Designing a minibinder against DNA polymerase I

The target is DNA polymerase I from Eubacteriales, possibly a single domain of it.

Target sequence: MKTLSIDIETYSDVPLQKTGVYRYVESPDFEILLFAYSVDNQPVQVIDLACGEQIPKEILLALEDECVIKWAFNATFERICLSRFLGYPTGEYLKPESWRCSMIWSATMGLPLSLEGVTNQKAL

Starting binder sequence: DDDKIEEIEELMKELEELMERLQEAEEEYNKNGSKGHNSGKQKEQRKEIAILRVEIMIAFQKIEDLIEELEEDDDD

Modelled complex:
Amino acid sequence: MKTLSIDIETYSDVPLQKTGVYRYVESPDFEILLFAYSVDNQPVQVIDLACGEQIPKEILLALEDECVIKWAFNATFERICLSRFLGYPTGEYLKPESWRCSMIWSATMGLPLSLEGVTNQKAL
Amino acid sequence: DDDKIEEIEELMKELEELMERLQEAEEEYNKNGSKGHNSGKQKEQRKEIAILRVEIMIAFQKIEDLIEELEEDDDD
């Protein structure tokens, strides 16, 4: 396994925009509802945690494996949420070095910079 | 080199299409967001959105890998 691409859906009674992710995951009501992933660019799998489905053990191990590159739109959000999900105590989190943000999440804010950035990097 | 550049261009078109589909799916989800979060329709829409986001990440990773390969070949 070389890469793991991840998207999660969560719930917390603490407002993320007001408090930031570190307080958001400290709520007793915090939970991860969906876990979508792809291993090595294979077809996407969806785990419906809210319905009692479980993330495969090899995927849970990959989250802590620094040799596996983890991709997410907002990698800090996924990393901190998944740290809490894995049972890390407050102040302890998955190491960030193997986590990468997708540049394309900027486009959801009306900035298609990621596509131009890739093309312009090659031209330079 | 030229084959890799063409593949990058094809992936960028796919990426643009996926981003349009994601925007449409998010807009449709927000139109239905006045209902409870656990409606069967909203759950299926959230799954579609999550799938599209991961597919976009895959396309982006393929583009990055091809660019890295081109940089290595340029050393030759």

Every structure and outcome here is a computed prediction, and none was measured in a laboratory.

1. The first variant made I58L and Q61N in the binder's second helix. Ile58 had rested against the target's Ser38 and Asn41, while Gln61 had touched Trp71 and hydrogen-bonded to Ser5. Predicted affinity was essentially unchanged, and the starting design was kept. Leu58 had the same partners as isoleucine. The shorter Asn61 reached Trp71 but lost the hydrogen bond, suggesting that this bond was dispensable.

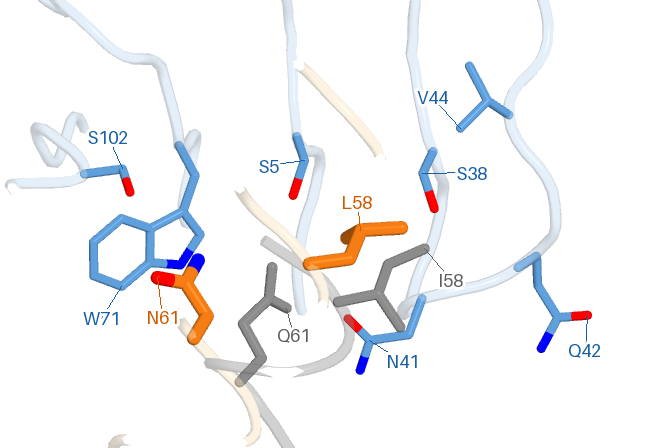
Mutations I58L and Q61N near the target's Ser5, Ser38, Asn41 and Trp71, with old side chains gray, new ones orange and target residues blue. Dashes in these pictures mark polar contacts in a single prediction; a bond that most other predictions lack is treated as absent in the text.

2. Next came G33K and M57T. Gly33, in the binder's first helix, had no lasting target contact, whereas Met57, in the second, lay against the target's Ser5, Trp71, Ala72 and Phe73. The modelled interaction got stronger, making this the best design so far. Thr57 stayed against Trp71 and hydrogen-bonded to the target's Ser102, while Lys33 remained off the interface. A small hydroxyl-bearing residue may suit this partly polar spot, although neither mutation was tested alone.

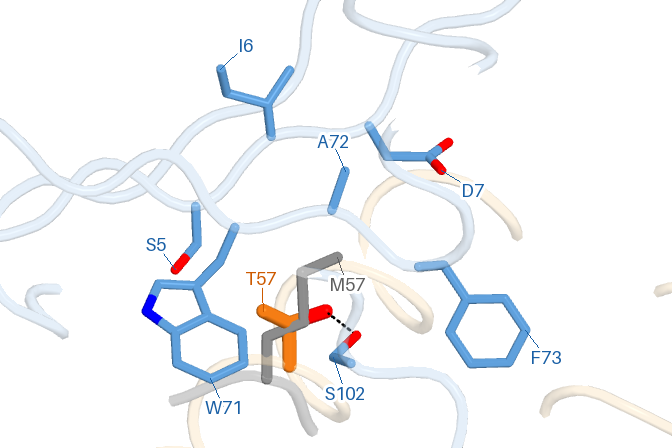
M57T beside the target's Ser5, Trp71, Phe73 and Ser102.

3. This variant combined H37Y, R53I and Q61L. His37, in the binder's loop, had touched the target's Tyr11. Arg53 had met Phe73 and formed salt bridges with Asp7 and Glu9, and Gln61 had engaged Ser5 and Trp71. The variant ranked about level with the best design so far and was set aside. The binder settled differently, with Tyr37 out of contact, Ile53 against Asp7, and Leu61 against Asn41 and Trp71. New nonpolar contact may have offset the lost salt bridges.

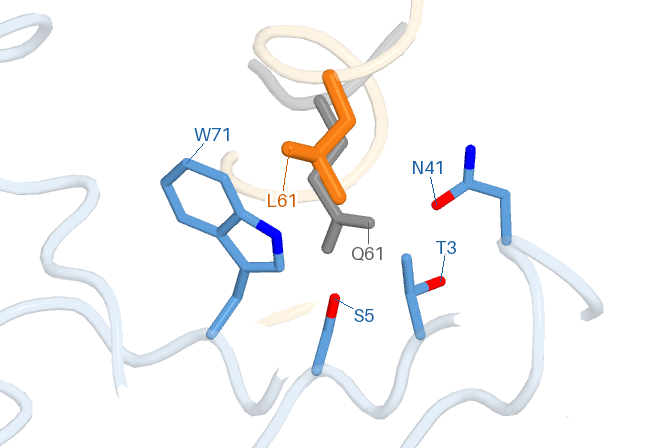
Q61L with the target's Ser5, Asn41 and Trp71.

4. R46K and K47I changed neighbors in the binder's second helix. Arg46 had formed a salt bridge with the target's Glu9 and a hydrogen bond to the backbone of Thr10, while Lys47 had touched Val46. Predicted binding held steady, and neither mutation was kept. Lys46 still touched Glu9 but made neither polar bond, and Ile47 met the target's Leu34. The arginine's bonds therefore seemed replaceable, at least in this pairing.

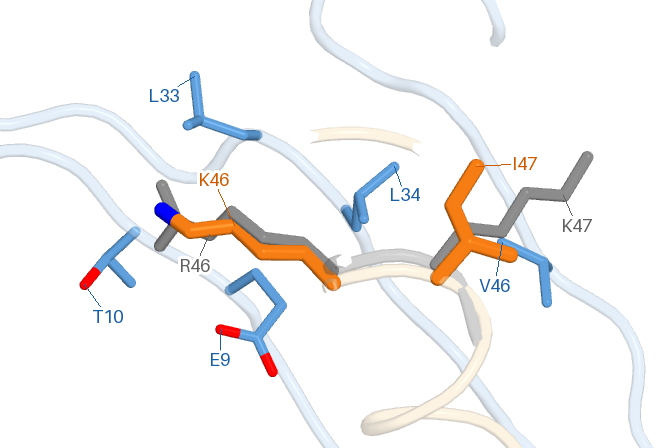
R46K and K47I near the target's Glu9, Thr10, Leu34 and Val46.

5. I51Y and I63W put aromatic rings on the binder's second helix. Ile51 had covered the target's Val44 and Val46, and Ile63 had only grazed Val118. The complex was predicted to be about as stable as before, so the variant was dropped. Tyr51 retained only Val44, while Trp63 reached the target's Met109. The added bulk apparently exchanged one hydrophobic contact for another.

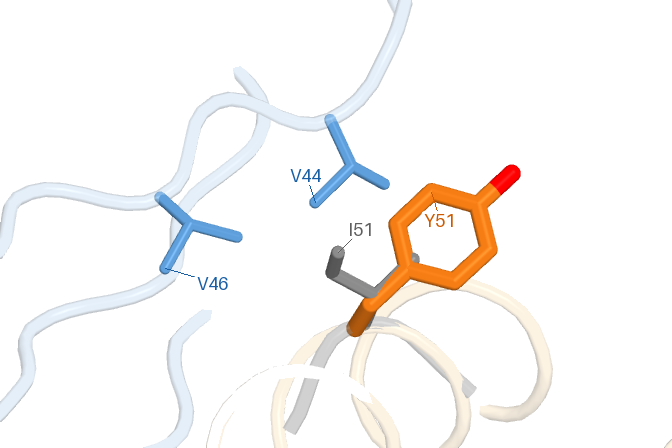
I51Y next to the target's Val44 and Val46.

6. Q23L and E64N altered the margins of the interface. Gln23, in the binder's first helix, had brushed the target's Met109, and Glu64, in the second, had brushed Trp71. The ranking hardly moved, and both mutations were left behind. The binder repositioned, and neither new residue held a target contact, so there was probably little gained or lost at either site.

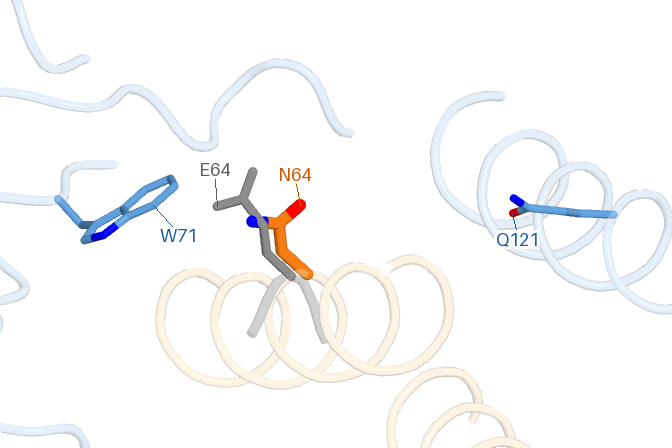
E64N near the target's Trp71 and Gln121.

7. V54P, F60P and I67V all fell in the binder's second helix. Val54 had nestled among the target's Ser5, Ile6, Asp7, Ala36 and Val44. Phe60 had lain against Trp71 and Ser102, and Ile67 against Leu115 and Val118. Predicted affinity was far lower, and the variant was rejected. Pro54 retained only Asp7 and Val44, Pro60 lost contact, and Val67 met Lys122 instead. Proline cannot donate a backbone hydrogen bond, so the prolines likely strained the main binding helix, though the damage cannot be assigned to one mutation.

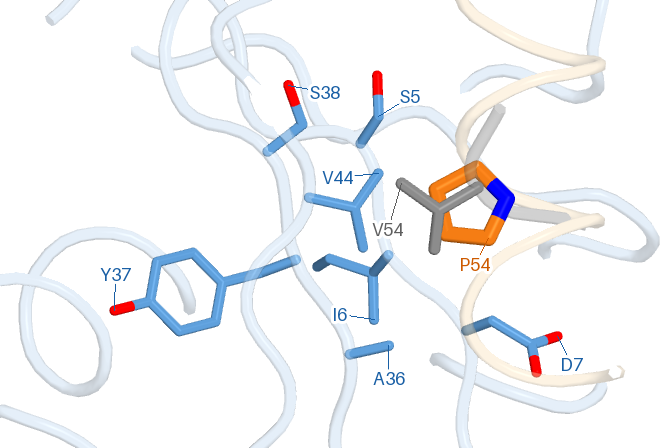
V54P among the target's Ser5, Ile6, Asp7, Ala36 and Val44.

8. F60Q alone replaced the binder's ring that had touched the target's Trp71 and Ser102. The modelled interaction was about as strong as before, and phenylalanine was retained. Gln60 contacted the target's Ser102 and Trp105 and hydrogen-bonded to Ser106. This patch mixes aromatic and hydroxyl groups, which may explain why either kind of side chain could serve.

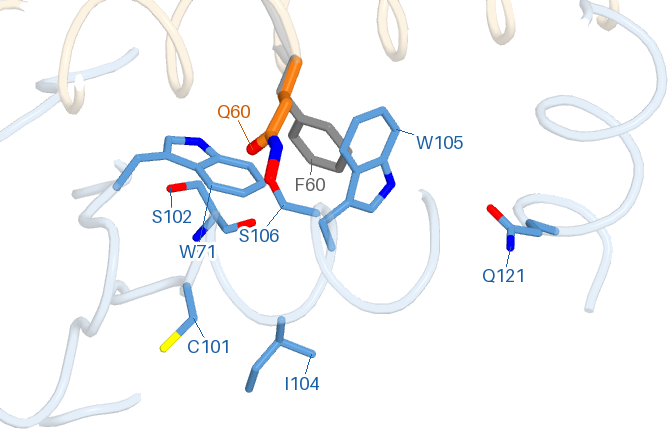
F60Q with the target's Trp71, Ser102, Trp105 and Ser106.

9. K43H changed a lysine early in the binder's second helix that had formed a salt bridge with the target's Asp48. The mutation was predicted to boost binding and became part of the best design so far. His43 hydrogen-bonded to Asp48 and also lay against the target's Leu34, while the binder's Lys47 moved from Val46 to Leu34 and a salt bridge with Asp48. The compact ring probably suited this site by serving both the acid and its hydrophobic neighbor.

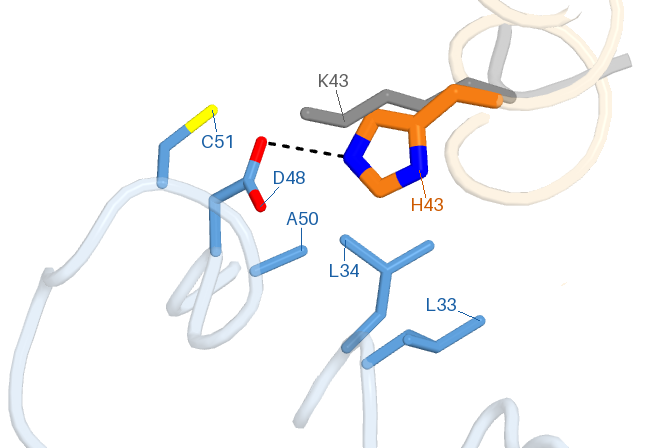
K43H beside the target's Leu34 and Asp48.

10. H43R then replaced that histidine, with its contacts to the target's Leu34 and Asp48. The modelled interaction got weaker, so histidine stayed. Arg43 formed a salt bridge with Asp48 but did not rest against Leu34, much like the original lysine. Together, the three residues suggested that close fit mattered more here than positive charge.

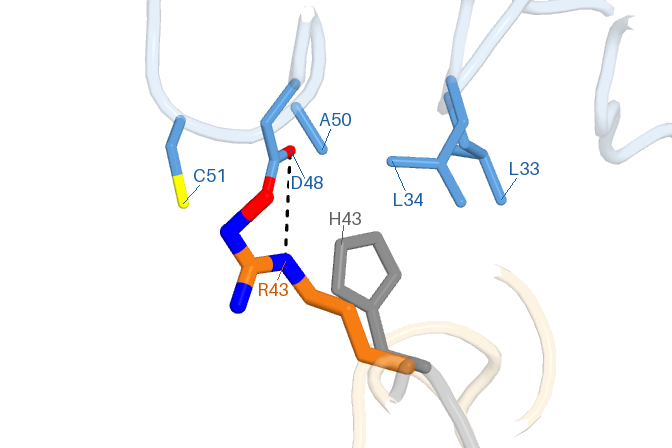
H43R beside the target's Leu34 and Asp48.

11. This variant carried E26Q, Q61V and E64L. Glu26, in the binder's first helix, had no regular target partner. Gln61 had bonded to the target's Ser5 and touched Trp71, which Glu64 only skimmed. Together the mutations were predicted to stabilize the complex, giving a new best design so far. Val61 and Leu64 both met Trp71, Leu64 also reached Lys122, and Gln26 stayed clear. The binder's Met12 gained contact with Val118, and its Leu15 with Ile104 and Leu113. Nonpolar cover around Trp71 is a plausible reason, but no mutation was isolated, and leucine at 61 had brought no gain in an earlier combination.

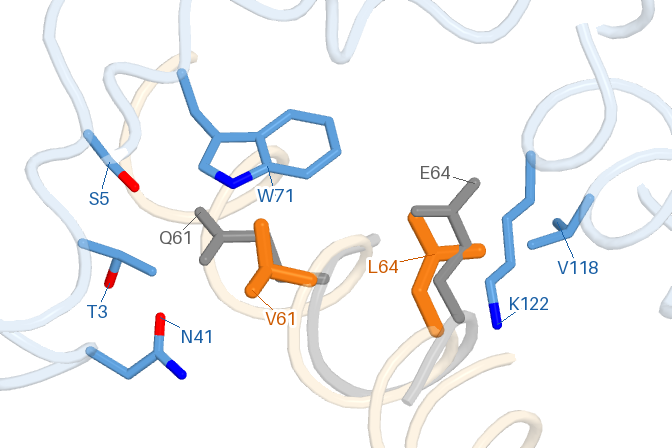
Q61V and E64L near the target's Ser5, Trp71 and Lys122.

12. R53K, E55Q and I58V changed the middle of the binder's second helix. Arg53 had bridged to the target's Asp7 and Glu9 and touched Phe73, Glu55 had grazed Val44, and Ile58 had met Ser38 and Asn41. Predicted affinity stayed much the same, and the variant was not adopted. Lys53 touched Asp7 and Phe73 without salt bridges, Gln55 remained marginal, and Val58 kept only Asn41. Once again, the salt bridges at 53 appeared inessential.

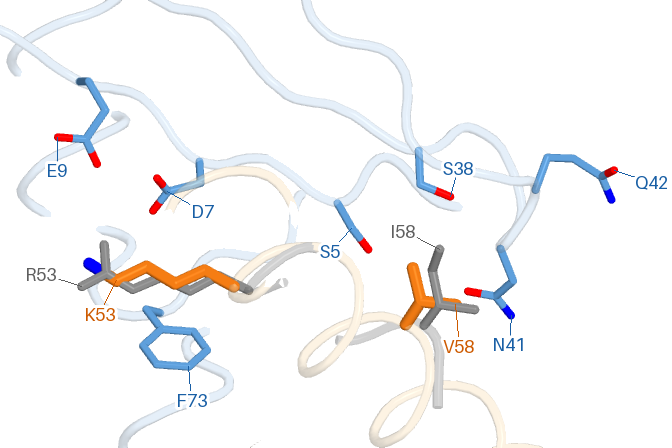
R53K and I58V with the target's Asp7, Glu9, Ser38, Asn41 and Phe73.

13. M19F, K47R and I58V were tried together. Met19, in the binder's first helix, had touched the target's Ala107. Lys47 had lain against Leu34 and paired with Asp48, and Ile58 had met Ser38 and Asn41. No clear change in binding was predicted, so none was carried forward. Phe19 met Phe73 instead, Arg47 moved to Val46, and Val58 touched only Asn41. The new contacts may have roughly balanced the lost ones.

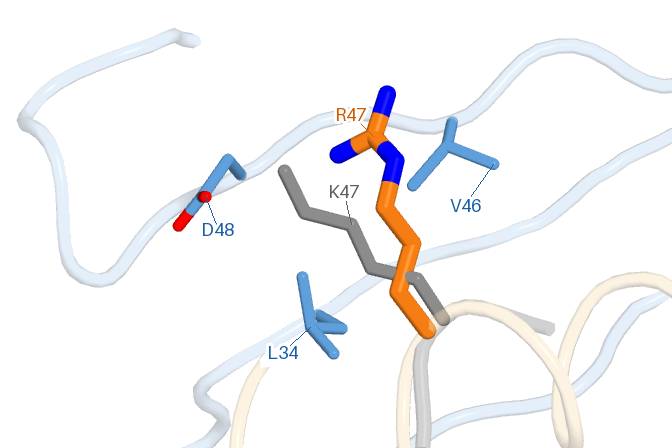
K47R near the target's Leu34, Val46 and Asp48.

14. V54M lengthened the binder residue seated against the target's strand residues Ser5, Ile6, Asp7, Ala36, Tyr37 and Val44. This single mutation was predicted to diminish binding greatly and was discarded. Met54 kept all those neighbors and added Ser38, but the binder's Glu16, Met19 and Leu22 lost the target's Leu113, Ala107 and Phe73, respectively. Methionine was probably too long for the site and displaced the binder enough to loosen its first helix.

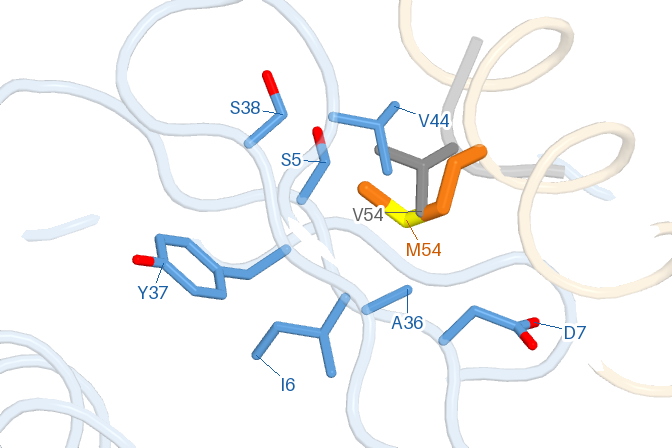
V54M among the target's Ser5, Ile6, Asp7, Ala36, Tyr37, Ser38 and Val44.

15. I58V and F60V shrank two binder side chains. Ile58 had touched the target's Ser38 and Asn41, and Phe60 had spanned Trp71, Ser102, Ile104, Val118 and Gln121. The variant ranked neither better nor worse and was not kept. The binder adopted a different position, with Val58 on Asn41 and Val60 against Ser102, Trp105, Ser106 and Met109. Its Ile63 and Leu64 also reached Met109, perhaps compensating for contacts lost by the first helix.

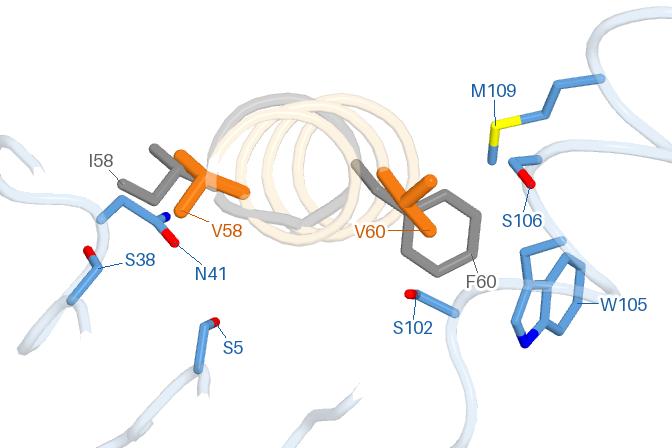
F60V and I58V with the target's Ser38, Asn41, Ser102, Trp105, Ser106 and Met109.

16. K41R was paired with I58V. The binder's Lys41 had no persistent target contact, and its Ile58 had met the target's Ser38 and Asn41. Predicted affinity was effectively the same, leaving the best design so far in place. Arg41 also stayed off the interface, and Val58 again gave up Ser38, a contact that apparently contributed little.

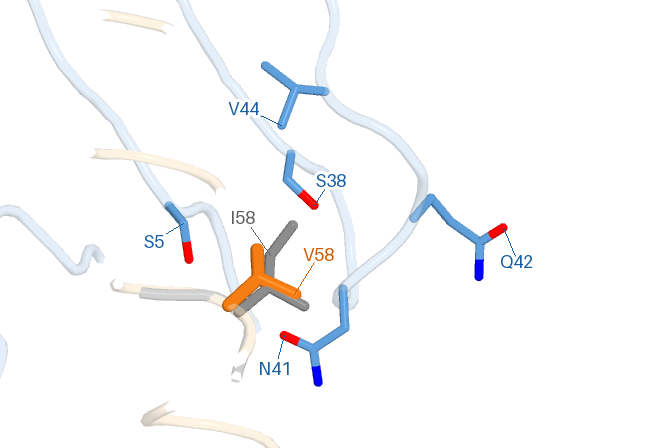
I58V near the target's Ser38 and Asn41.

The best design overall was variant 11, which carried E26Q, G33K, K43H, M57T, Q61V and E64L. It ranked far better than the starting design, and its interface was predicted with confidence.

Final binder sequence: DDDKIEEIEELMKELEELMERLQEAQEEYNKNKSKGHNSGKQHEQRKEIAILRVEITIAFVKILDLIEELEEDDDD

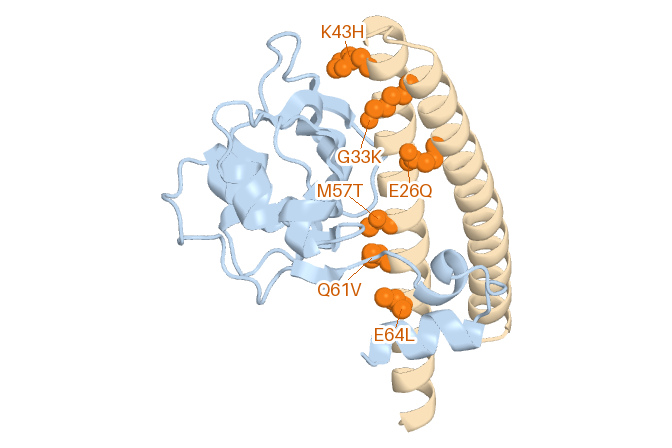
The final complex, with the target pale blue, the binder pale orange and side chains that differ from the start shown as orange spheres.

Against this target, the predictions favor an unbroken second helix with a compact valine at binder position 54, seated among the target's Ser5, Ile6, Asp7, Ala36, Tyr37 and Val44. At binder position 43 they favor histidine, which meets both Leu34 and Asp48 of the target. With less certainty, because the mutations came in groups, they favor threonine at 57 to bond with the target's Ser102, and aliphatic residues at 61 and 64 against its Trp71. The first helix adds a nonpolar face, notably Met12, Leu15 and Met19, against the target's Ile104, Ala107, Leu113, Leu115 and Val118, though its requirements were little explored.

The binder's Arg46, Lys47 and Arg53 complement the target's Asp7, Glu9 and Asp48, but each was replaced in combinations without a net predicted cost. Positions 58 and 60 were also tolerant. The predictions argue against a long side chain such as methionine at 54, lysine or arginine in place of His43, and prolines within the second helix.